# Fitting an antibody to a mixed charged and aromatic site on a GAF domain-containing protein

A surface that mixes aromatic and aliphatic side chains with charges of both signs poses a chemical problem: a binder must cover the nonpolar groups without stripping water from charges that it cannot pair. This site, formed largely by helices and loops of a GAF domain-containing protein from Saccharopolyspora, posed that problem for an antibody Fv. All structures and binding effects described here were computed, and none was measured.

Target sequence: MTTSRTSPAITRLSELLRRVPRADMAVLGTTAPVAAVLAHTDERARALEAEQLLLGRGPSVEVAASQRAVLADLHEIRTYWTDFARRARELRLHSLLIVPLEPAFPSGALSLYAHRSRAFDEADEDVVRRNLHALARR

Starting Fv: VH: QVQLVQSGAEVKKPGASVKVSCKAFGYDFTDYAIHWVRQAPGQGLEWVGWILPFLGLANYAQKFQGRVTMTRDTSISTAYMELSRLRSDDTAVYYCARGEGDNNALNIWGQGTMVTVSS VL: DIQMTQSPSSVSASVGDRVTIACRASESIKSKLNWYQQRPGKAPQLLIYAANKLQSGVPSRFSGSGSGTDFTLTINSLQPEDFATYYCQQSMGFLVTFGGGTKLEIK

Here is the predicted structure of the unmutated complex.
């Protein structure tokens, strides 16, 4: 049990991350009503999310808008979001799994990143989806 | 040569649907977004939406939400735009264009497809 | 949505003239602005991207400037082939929007 001022959202995000062992880090963000990073497990993931929100472009912004998940390696999507891809490569992040949040966070997305290529599959997406309700309770 | 070739002109009645195709040549189709832009006679350019061919994900201008669907077939390097419940003010030339990077610079354009909606 | 306002809507000019076309965004788009030329009956063609960078093959008489909300396209020493409609387009927002266009006509 932590005795610190750790927010419940960070705690729940850390618990979700443990259920996806091939993920190295996670971040929770929203584009509305005000763009914000809501929780993160690693400063690198926070920075990557914050930059997307600032620019209004990137795979997490896309997921929040389209309400469809993205499961990809960085090289497969780099030409869609060149600023994002360059930054992710600098952070040595090569795989991503990003899912929309319904209905807990308006225009929200949960992003998981990994250092390894091809780290995620559809089973990981299923695990994340089964656990989204825990994030909604805060 | 990098180019986008669109399907031919269409004449439709109000209430019908139209599906326009856009075939890519000379580059890896899945590497770049395909945008759809229309232009009514004598009017300016209006963005309809885009599709990310590798992911199959599309986003639409608010005006077209619920009436437009963008799809693709990566095996033949072809993007599609379908617009339903057509009205006379949907009469326009519809262009596909390749978007590049975070600037969304539309540097390759198809020749355009005239869609005429008349009763 | 980020609204783009072009001015003027039309301009008459002579060969050899210097013409400036303005584009204003409803909120800051930094340098995320592209310019297009459209000749009658043809698809648009990219002239300038990222506010001030010339697309390959575009004559140096075309230039772009500005950042934030206010942008200009300048054509120095206007040529006969430059009589066309010009559009700005923002690429900052999630959704793309175009300006209303500026028609450049021969005087």
């Amino acid at each position: 049990m932590t005795t610190s001022r750790t927010s419940p959202a960070i705690t729940r995000l850390s618990e979700l991350l443990r259920r996806v062992p091939r993920a190295d880090m996670a971040v929770l963000g929203t584009t509305a009503p005000v763009a914000a990073v809501l929780a993160h497990t690693d400063e690198r993931a926070r920075a990557l999310e914050a930059e997307q929100l600032l620019l209004g472009r990137g795979p997490s912004v896309e997921v929040a808008a389209s309400q469809r998940a993205v499961l990809a390696d960085l090289h497969e999507i780099r030409t869609y979001w060149t600023d994002f891809a360059r930054r992710a490569r600098e952070l040595r992040l090569h795989s991503l799994l990003i899912v929309p949040l319904e209905p807990a966070f308006p225009s929200g997305a949960l992003s998981l990143y990994a250092h390894r290529s091809r780290a995620f599959d559809e089973a990981d997406e299923d695990v994340v989806r089964r656990n989204l309700h825990a994030l909604a309770r805060r | 040569q990098v180019q986008l070739v669109q399907s031919g002109a269409e004449v439709k009645k109000p209430g019908a649907s139209v599906k326009v195709s856009c075939k890519a040549f000379g580059y890896d189709f899945t590497d770049y977004a395909i945008h759809w832009v229309r232009q009514a006679p004598g009017q300016g350019l209006e963005w309809v939406g885009w599709i990310l061919p590798f992911l199959g994900l599309a986003n639409y201008a608010q005006k077209f939400q619920g009436r437009v669907t963008m799809t693709r077939d990566t095996s033949i390097s072809t993007a599609y735009m379908e617009l339903s419940r057509l009205r006379s003010d949907d009469t326009a030339v519809y262009y596909c264009a390749r978007g590049e990077g975070d600037n969304n610079a539309l540097n390759i354009w198809g020749q355009g497809t005239m869609v005429t909606v008349s009763s | 949505d980020i609204q783009m306002t072009q001015s003027p809507s039309s301009v008459s000019a002579s060969v050899g003239d210097r013409v400036t076309i303005a584009c204003r965004a409803s909120e800051s788009i930094k340098s995320k602005l592209n310019w297009y030329q459209q000749r009658p009956g043809k698809a648009p063609q990219l002239l300038i991207y990222a506010a001030n960078k010339l697309q390959s093959g575009v004559p140096s008489r075309f230039s772009g400037s500005g950042s934030g909300t206010d942008f200009t396209l300048t054509i120095n020493s206007l040529q006969p082939e430059d009589f066309a409609t010009y559009y700005c387009q923002q690429s900052m927002g999630f959704l793309v929007t175009f300006g209303g266009g500026t028609k450049l006509e021969i005087k």

Numbering is sequential along each chain, and antibody residues are labelled heavy-chain or light-chain. In the starting model, heavy-chain CDR-H2 gathered around target Y80 and W81, heavy-chain D102 met target T82 and D83, and light-chain F94 lay against target V61, E62 and A65. Each mutant was built on the best design so far and compared with it.

## Light-chain S91R

Light-chain S91R was predicted to impair binding severely. The serine had only grazed target R57, whereas arginine brought a second positive charge close to it, suggesting repulsion. A hydrogen bond from heavy-chain N104 to target R57 and a salt bridge from light-chain K32 to target D83 also disappeared.

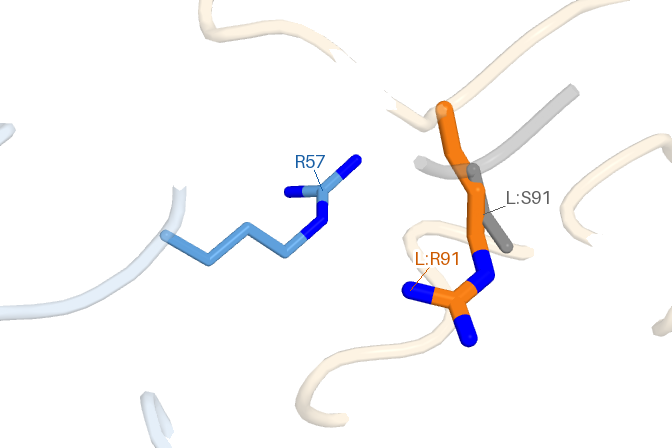
Light-chain S91R beside target R57, with the old side chain gray, the new one orange and target residues blue, as in all close-ups. Dashes in these pictures mark polar contacts in a single prediction; a bond that most other predictions lack is treated as absent in the text.

## Heavy-chain F54L

Heavy-chain F54L was predicted to impair binding. Like phenylalanine, leucine rested on target E76 and Y80 and hydrogen-bonded to the latter through its backbone, so the contacts did not explain the decline.

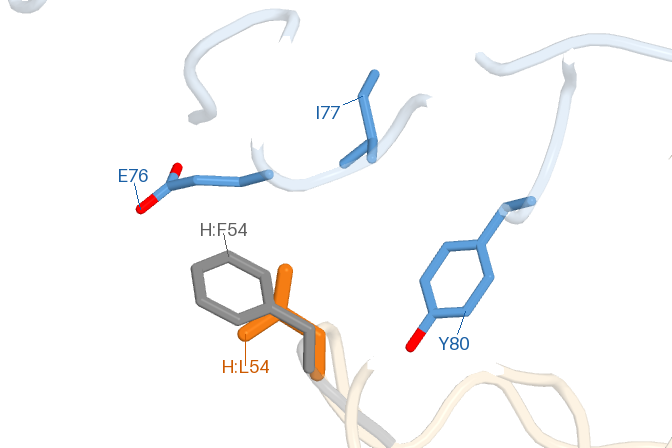
Heavy-chain F54L with target E76, I77 and Y80.

## Heavy-chain L55F

The heavy-chain L55F edit was predicted to improve binding and was carried forward. Phenylalanine kept the leucine's contacts with target V70, I77, Y80 and W81 and also reached A72, probably filling this hydrophobic patch more completely. Target R57 exchanged its hydrogen bond with heavy-chain N104 for bonds to the backbone of light-chain S91 and G93.

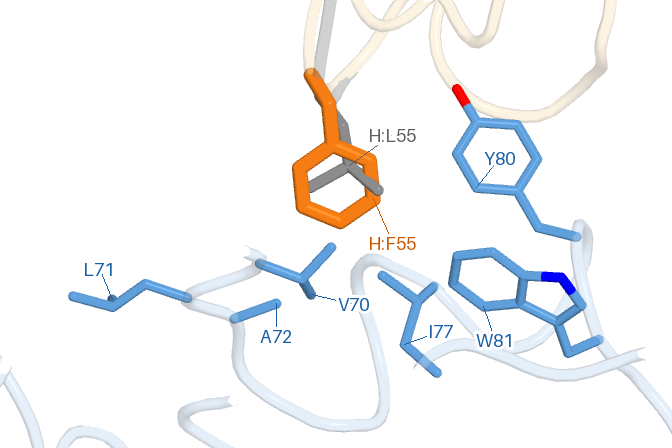
Heavy-chain L55F among target V70, A72, I77, Y80 and W81.

## Heavy-chain L52K

Introducing heavy-chain L52K was predicted to impair binding, and the mutant was set aside. Lysine preserved the packing on target Y80 and W81 and turned a packing contact with target E62 into a salt bridge. However, heavy-chain N59 lost its hydrogen bond to that glutamate, while target R57 lost its bond to light-chain G93 and lay near the positive light-chain K32. These costs may have outweighed the new ion pair.

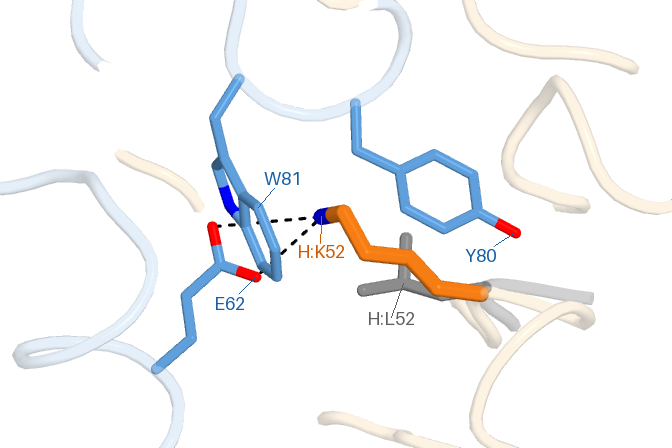
Heavy-chain L52K with target E62, Y80 and W81.

## Heavy-chain L52K+F54K

Heavy-chain L52K+F54K was predicted to improve binding, making this mutant the best design so far. Heavy-chain K52 again paired with target E62, and heavy-chain K54 retained the phenylalanine's contacts with target E76 and Y80. Heavy-chain Y32, F55 and L57 gained contacts with target T79, R68 and V63, respectively, although others were lost, including that of heavy-chain P53 with target Y80.

Since L52K alone had been unfavorable, F54K evidently helped in its presence, perhaps by letting the loop settle differently. Whether F54K would help alone was not tested.

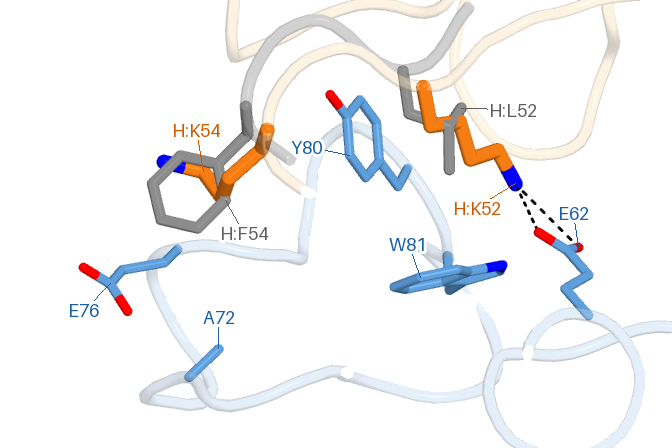
Heavy-chain L52K+F54K with target E62, E76, Y80 and W81.

## Heavy-chain T30Y+A33V

Together, heavy-chain T30Y+A33V were predicted to impair binding. Tyrosine kept the threonine's backbone hydrogen bond to target Y80, and valine pressed against that same residue, which alanine had scarcely reached. Crowding was possible, but neither edit could be blamed individually.

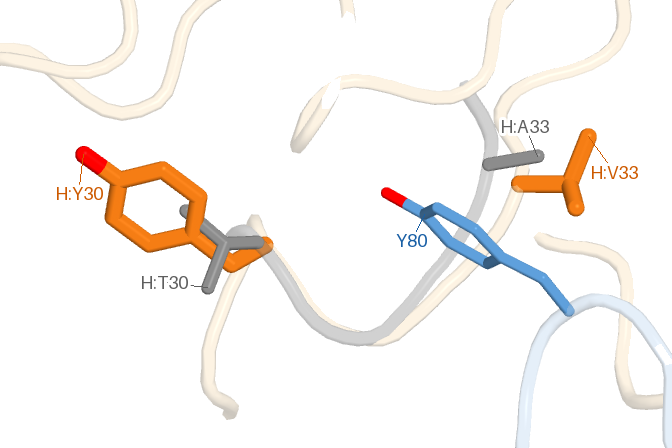
Heavy-chain T30Y+A33V around target Y80.

## Heavy-chain K52W

Heavy-chain K52W was predicted to impair binding greatly. Lysine had paired with target E62 while lying against Y80 and W81, but the tryptophan mutant could not be placed reliably. Lost charge and added bulk were plausible causes, with no dependable contacts to support either.

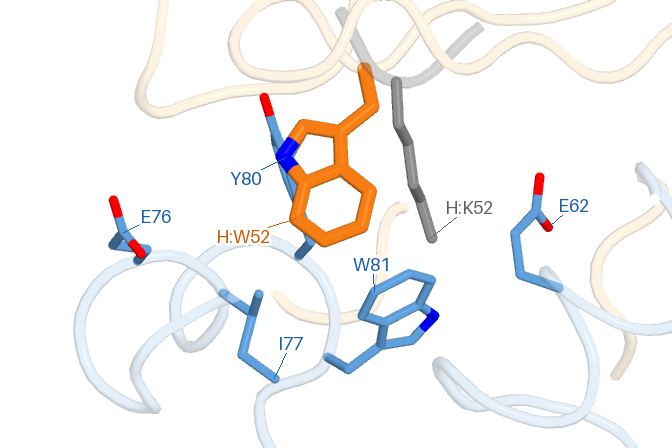
Heavy-chain K52W with target E62, E76, I77, Y80 and W81.

## Heavy-chain K52Y

For heavy-chain K52Y, the prediction was a large impairment of binding. Tyrosine still contacted target Y80 and W81 and formed hydrogen bonds to E62 and W81, but the salt bridge was gone, and heavy-chain L57 lost its packing on target E62 and V63. Neutral hydrogen bonds from a bulky ring apparently could not replace the charged lysine.

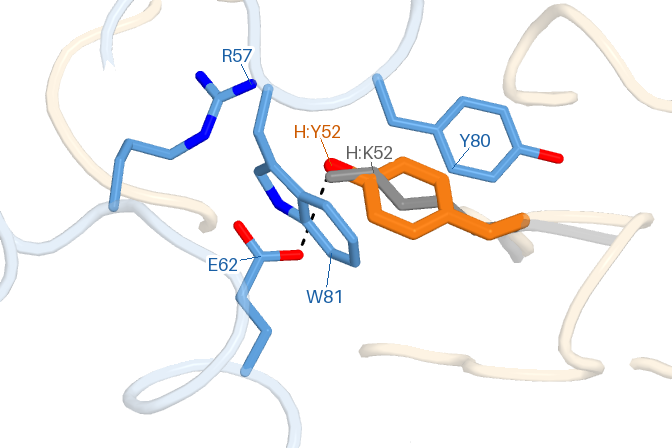
Heavy-chain K52Y among target R57, E62, Y80 and W81.

## Heavy-chain N104D

Heavy-chain N104D was predicted to improve binding and was retained. By this stage the asparagine had no stable partner on the target, whereas aspartate formed a salt bridge with target R57. The two side chains are nearly the same size, so the benefit most likely came from complementary charge.

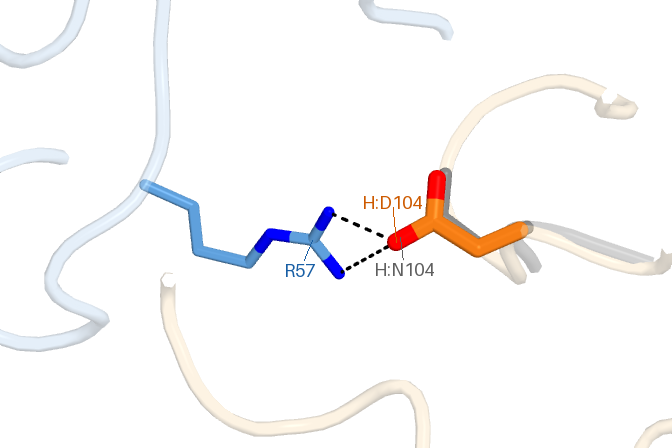
Heavy-chain N104D beside target R57.

## Light-chain G93L

The light-chain G93L edit was predicted to impair binding. Leucine made a backbone hydrogen bond to target R57, which glycine by now only brushed. That arginine, however, lay near the like charge of heavy-chain K52, and heavy-chain G56 lost its backbone bond to target R68, changes that may have outweighed the local gain.

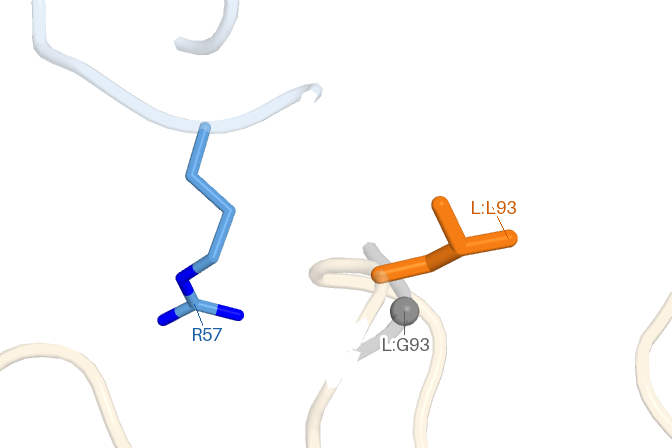
Light-chain G93L beside target R57.

## Heavy-chain T30N+K52F

Heavy-chain T30N+K52F was predicted to impair binding sharply. Asparagine preserved the backbone bond to target Y80, while phenylalanine touched target E62, Y80 and W81 without a salt bridge. Heavy-chain Y32, F55 and L57 each lost some packing. Removal of the lysine was the likelier cause, given the earlier aromatic replacements, although the two edits were not separated.

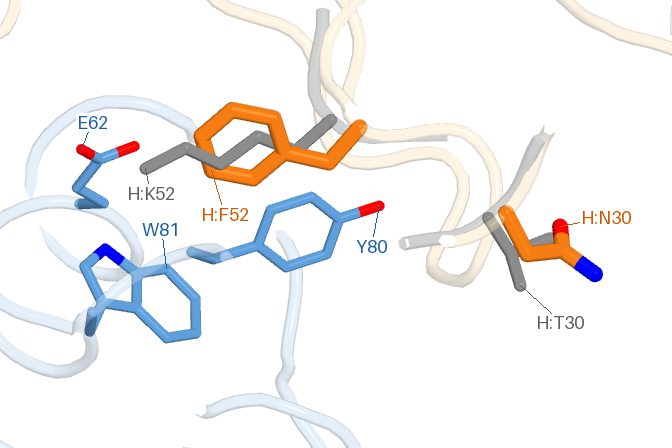
Heavy-chain T30N+K52F with target E62, Y80 and W81.

## Heavy-chain L57N

With heavy-chain L57N, binding was predicted to be severely impaired. Leucine had spanned target V63, S66, R68, V70 and W81, but asparagine reached only R68. A salt bridge regained between light-chain K32 and target D83 apparently could not offset the lost nonpolar coverage.

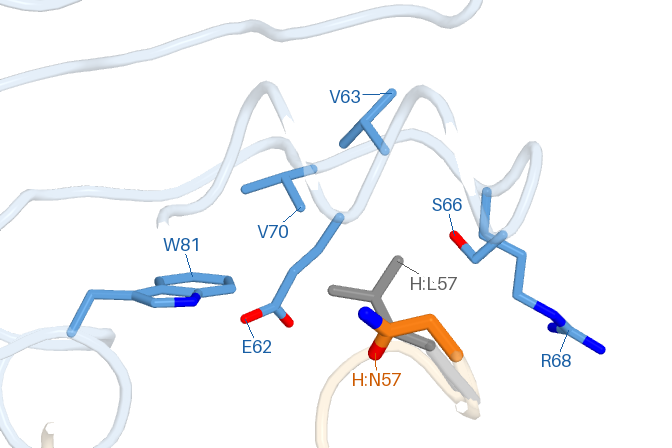
Heavy-chain L57N with target V63, S66, R68, V70 and W81.

## Heavy-chain K52I

Heavy-chain K52I was predicted to impair binding greatly. Isoleucine still lay against target Y80 and W81 but offered nothing to E62, and target Y80 lost its hydrogen bond to heavy-chain K54 and its packing with heavy-chain F55. This result suggested that aromatic bulk alone did not explain the earlier losses here, and that the lysine's charge mattered.

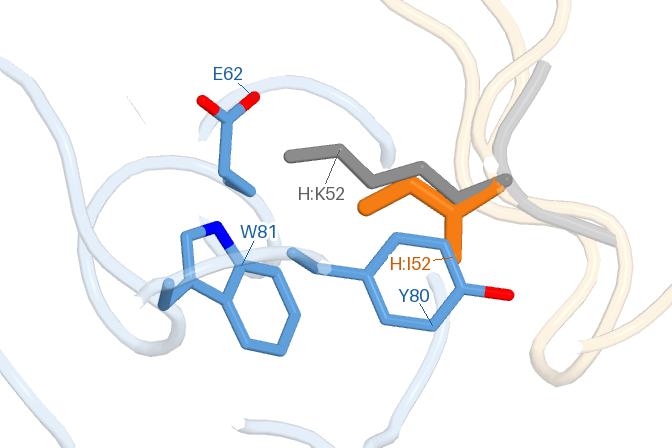
Heavy-chain K52I with target E62, Y80 and W81.

## Heavy-chain A33W+L57M

The combination heavy-chain A33W+L57M was predicted to impair binding strongly. Unlike alanine, tryptophan packed against target R57 and Y80 and hydrogen-bonded to the latter's backbone. Methionine kept only target R68 from the leucine's broad footprint, and heavy-chain F55 lost touch with target A72. The shrunken footprint recalled L57N, but either edit could have contributed.

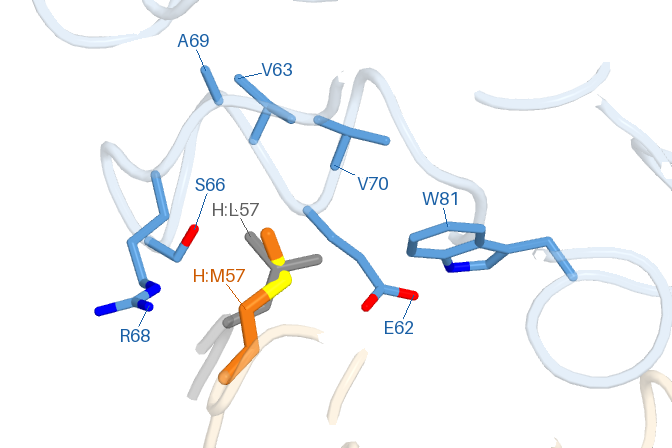
Heavy-chain L57M with target V63, S66, R68, V70 and W81.

## Heavy-chain D104Y + light-chain G93N

Heavy-chain D104Y + light-chain G93N was predicted to impair binding. Tyrosine traded the salt bridge with target R57 for a hydrogen bond to E62, while asparagine merely skimmed target L55, G56 and R57. The arginine gained a backbone bond from light-chain M92 but also a positive neighbor in light-chain K32. Losing the ion pair was a reasonable explanation, though this mutant did not isolate it.

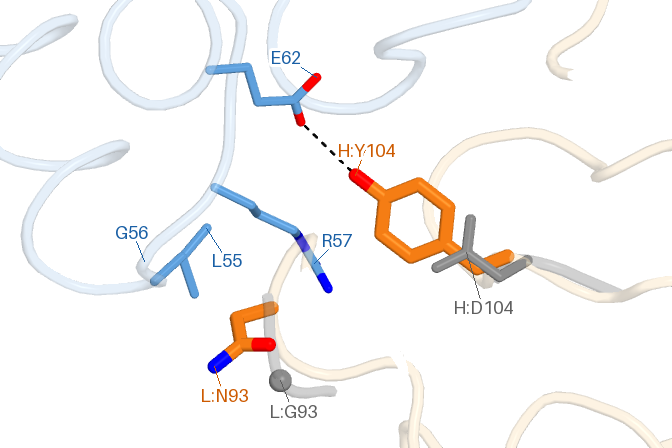
Heavy-chain D104Y + light-chain G93N with target L55, G56, R57 and E62.

## Heavy-chain A33F

Heavy-chain A33F was predicted to impair binding severely. The ring packed against target Y80, which alanine had hardly contacted, but heavy-chain Y32 parted from target T79 and light-chain F94 from target A65. Bulk here may have disturbed the wider fit, consistent with the mutants that contained valine or tryptophan at this position.

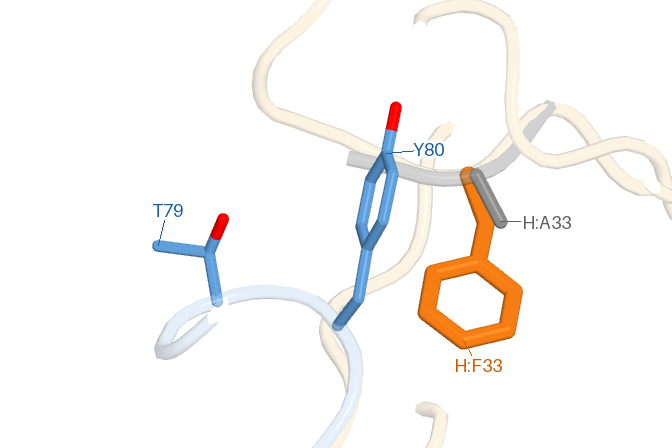
Heavy-chain A33F beside target T79 and Y80.

## Light-chain F94H

Light-chain F94H was predicted to leave binding essentially unchanged and was not adopted. Phenylalanine had rested on target V61 and A65, whereas histidine lay against target G56. The position seemed to tolerate either arrangement.

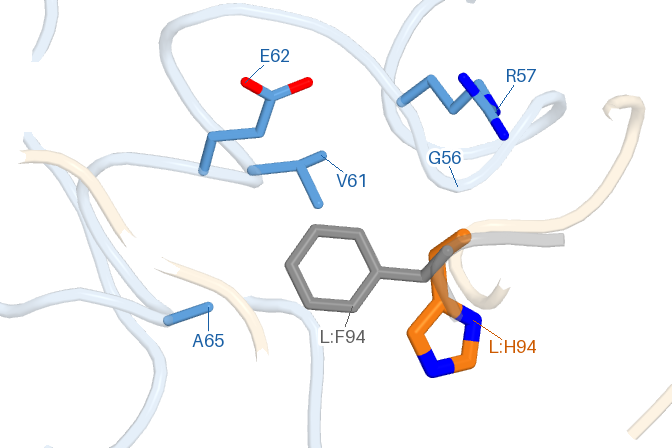
Light-chain F94H with target G56, R57, V61, E62 and A65.

## Heavy-chain L52K+F54K+L55F+N104D

The best design overall carried heavy-chain L52K+F54K+L55F+N104D and an unchanged light chain. It was predicted to bind far better than the starting Fv, and its interface was modelled with confidence.

Final Fv: VH: QVQLVQSGAEVKKPGASVKVSCKAFGYDFTDYAIHWVRQAPGQGLEWVGWIKPKFGLANYAQKFQGRVTMTRDTSISTAYMELSRLRSDDTAVYYCARGEGDNDALNIWGQGTMVTVSS VL: DIQMTQSPSSVSASVGDRVTIACRASESIKSKLNWYQQRPGKAPQLLIYAANKLQSGVPSRFSGSGSGTDFTLTINSLQPEDFATYYCQQSMGFLVTFGGGTKLEIK

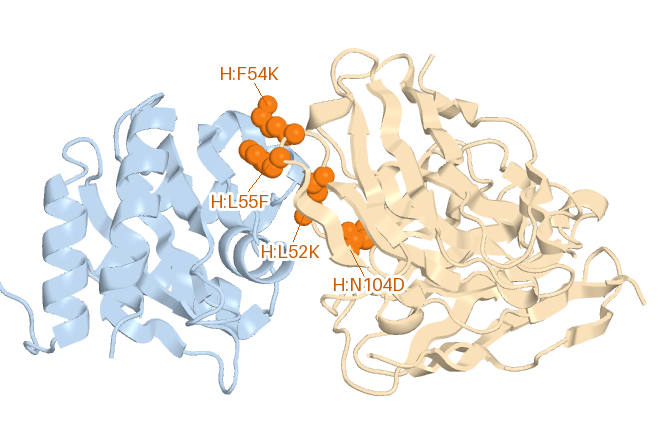
The whole final complex, with the target pale blue, the antibody pale orange and side chains that differ from the start as orange spheres.

The predictions favored an interface carried by heavy-chain CDR-H2, with phenylalanine at heavy-chain 55 covering target V70, A72, I77, Y80 and W81, and leucine at heavy-chain 57 extending that coverage to target V63. They also favored partners for two target charges: aspartate at heavy-chain 104 for R57, and lysine at heavy-chain 52 for E62. That lysine surpassed the original leucine only when accompanied by lysine at heavy-chain 54. Hydrogen bonds from the antibody backbone to target R68, T79 and Y80 framed these modelled contacts.

The predictions disfavored arginine at light-chain 91, leucine at light-chain 93 or heavy-chain 54, bulk at heavy-chain 33, a short polar residue at heavy-chain 57, and aromatic or branched replacements for heavy-chain K52 once both lysines were present. In these models, additional contact was seldom worth the loss of a salt bridge or of established hydrophobic packing.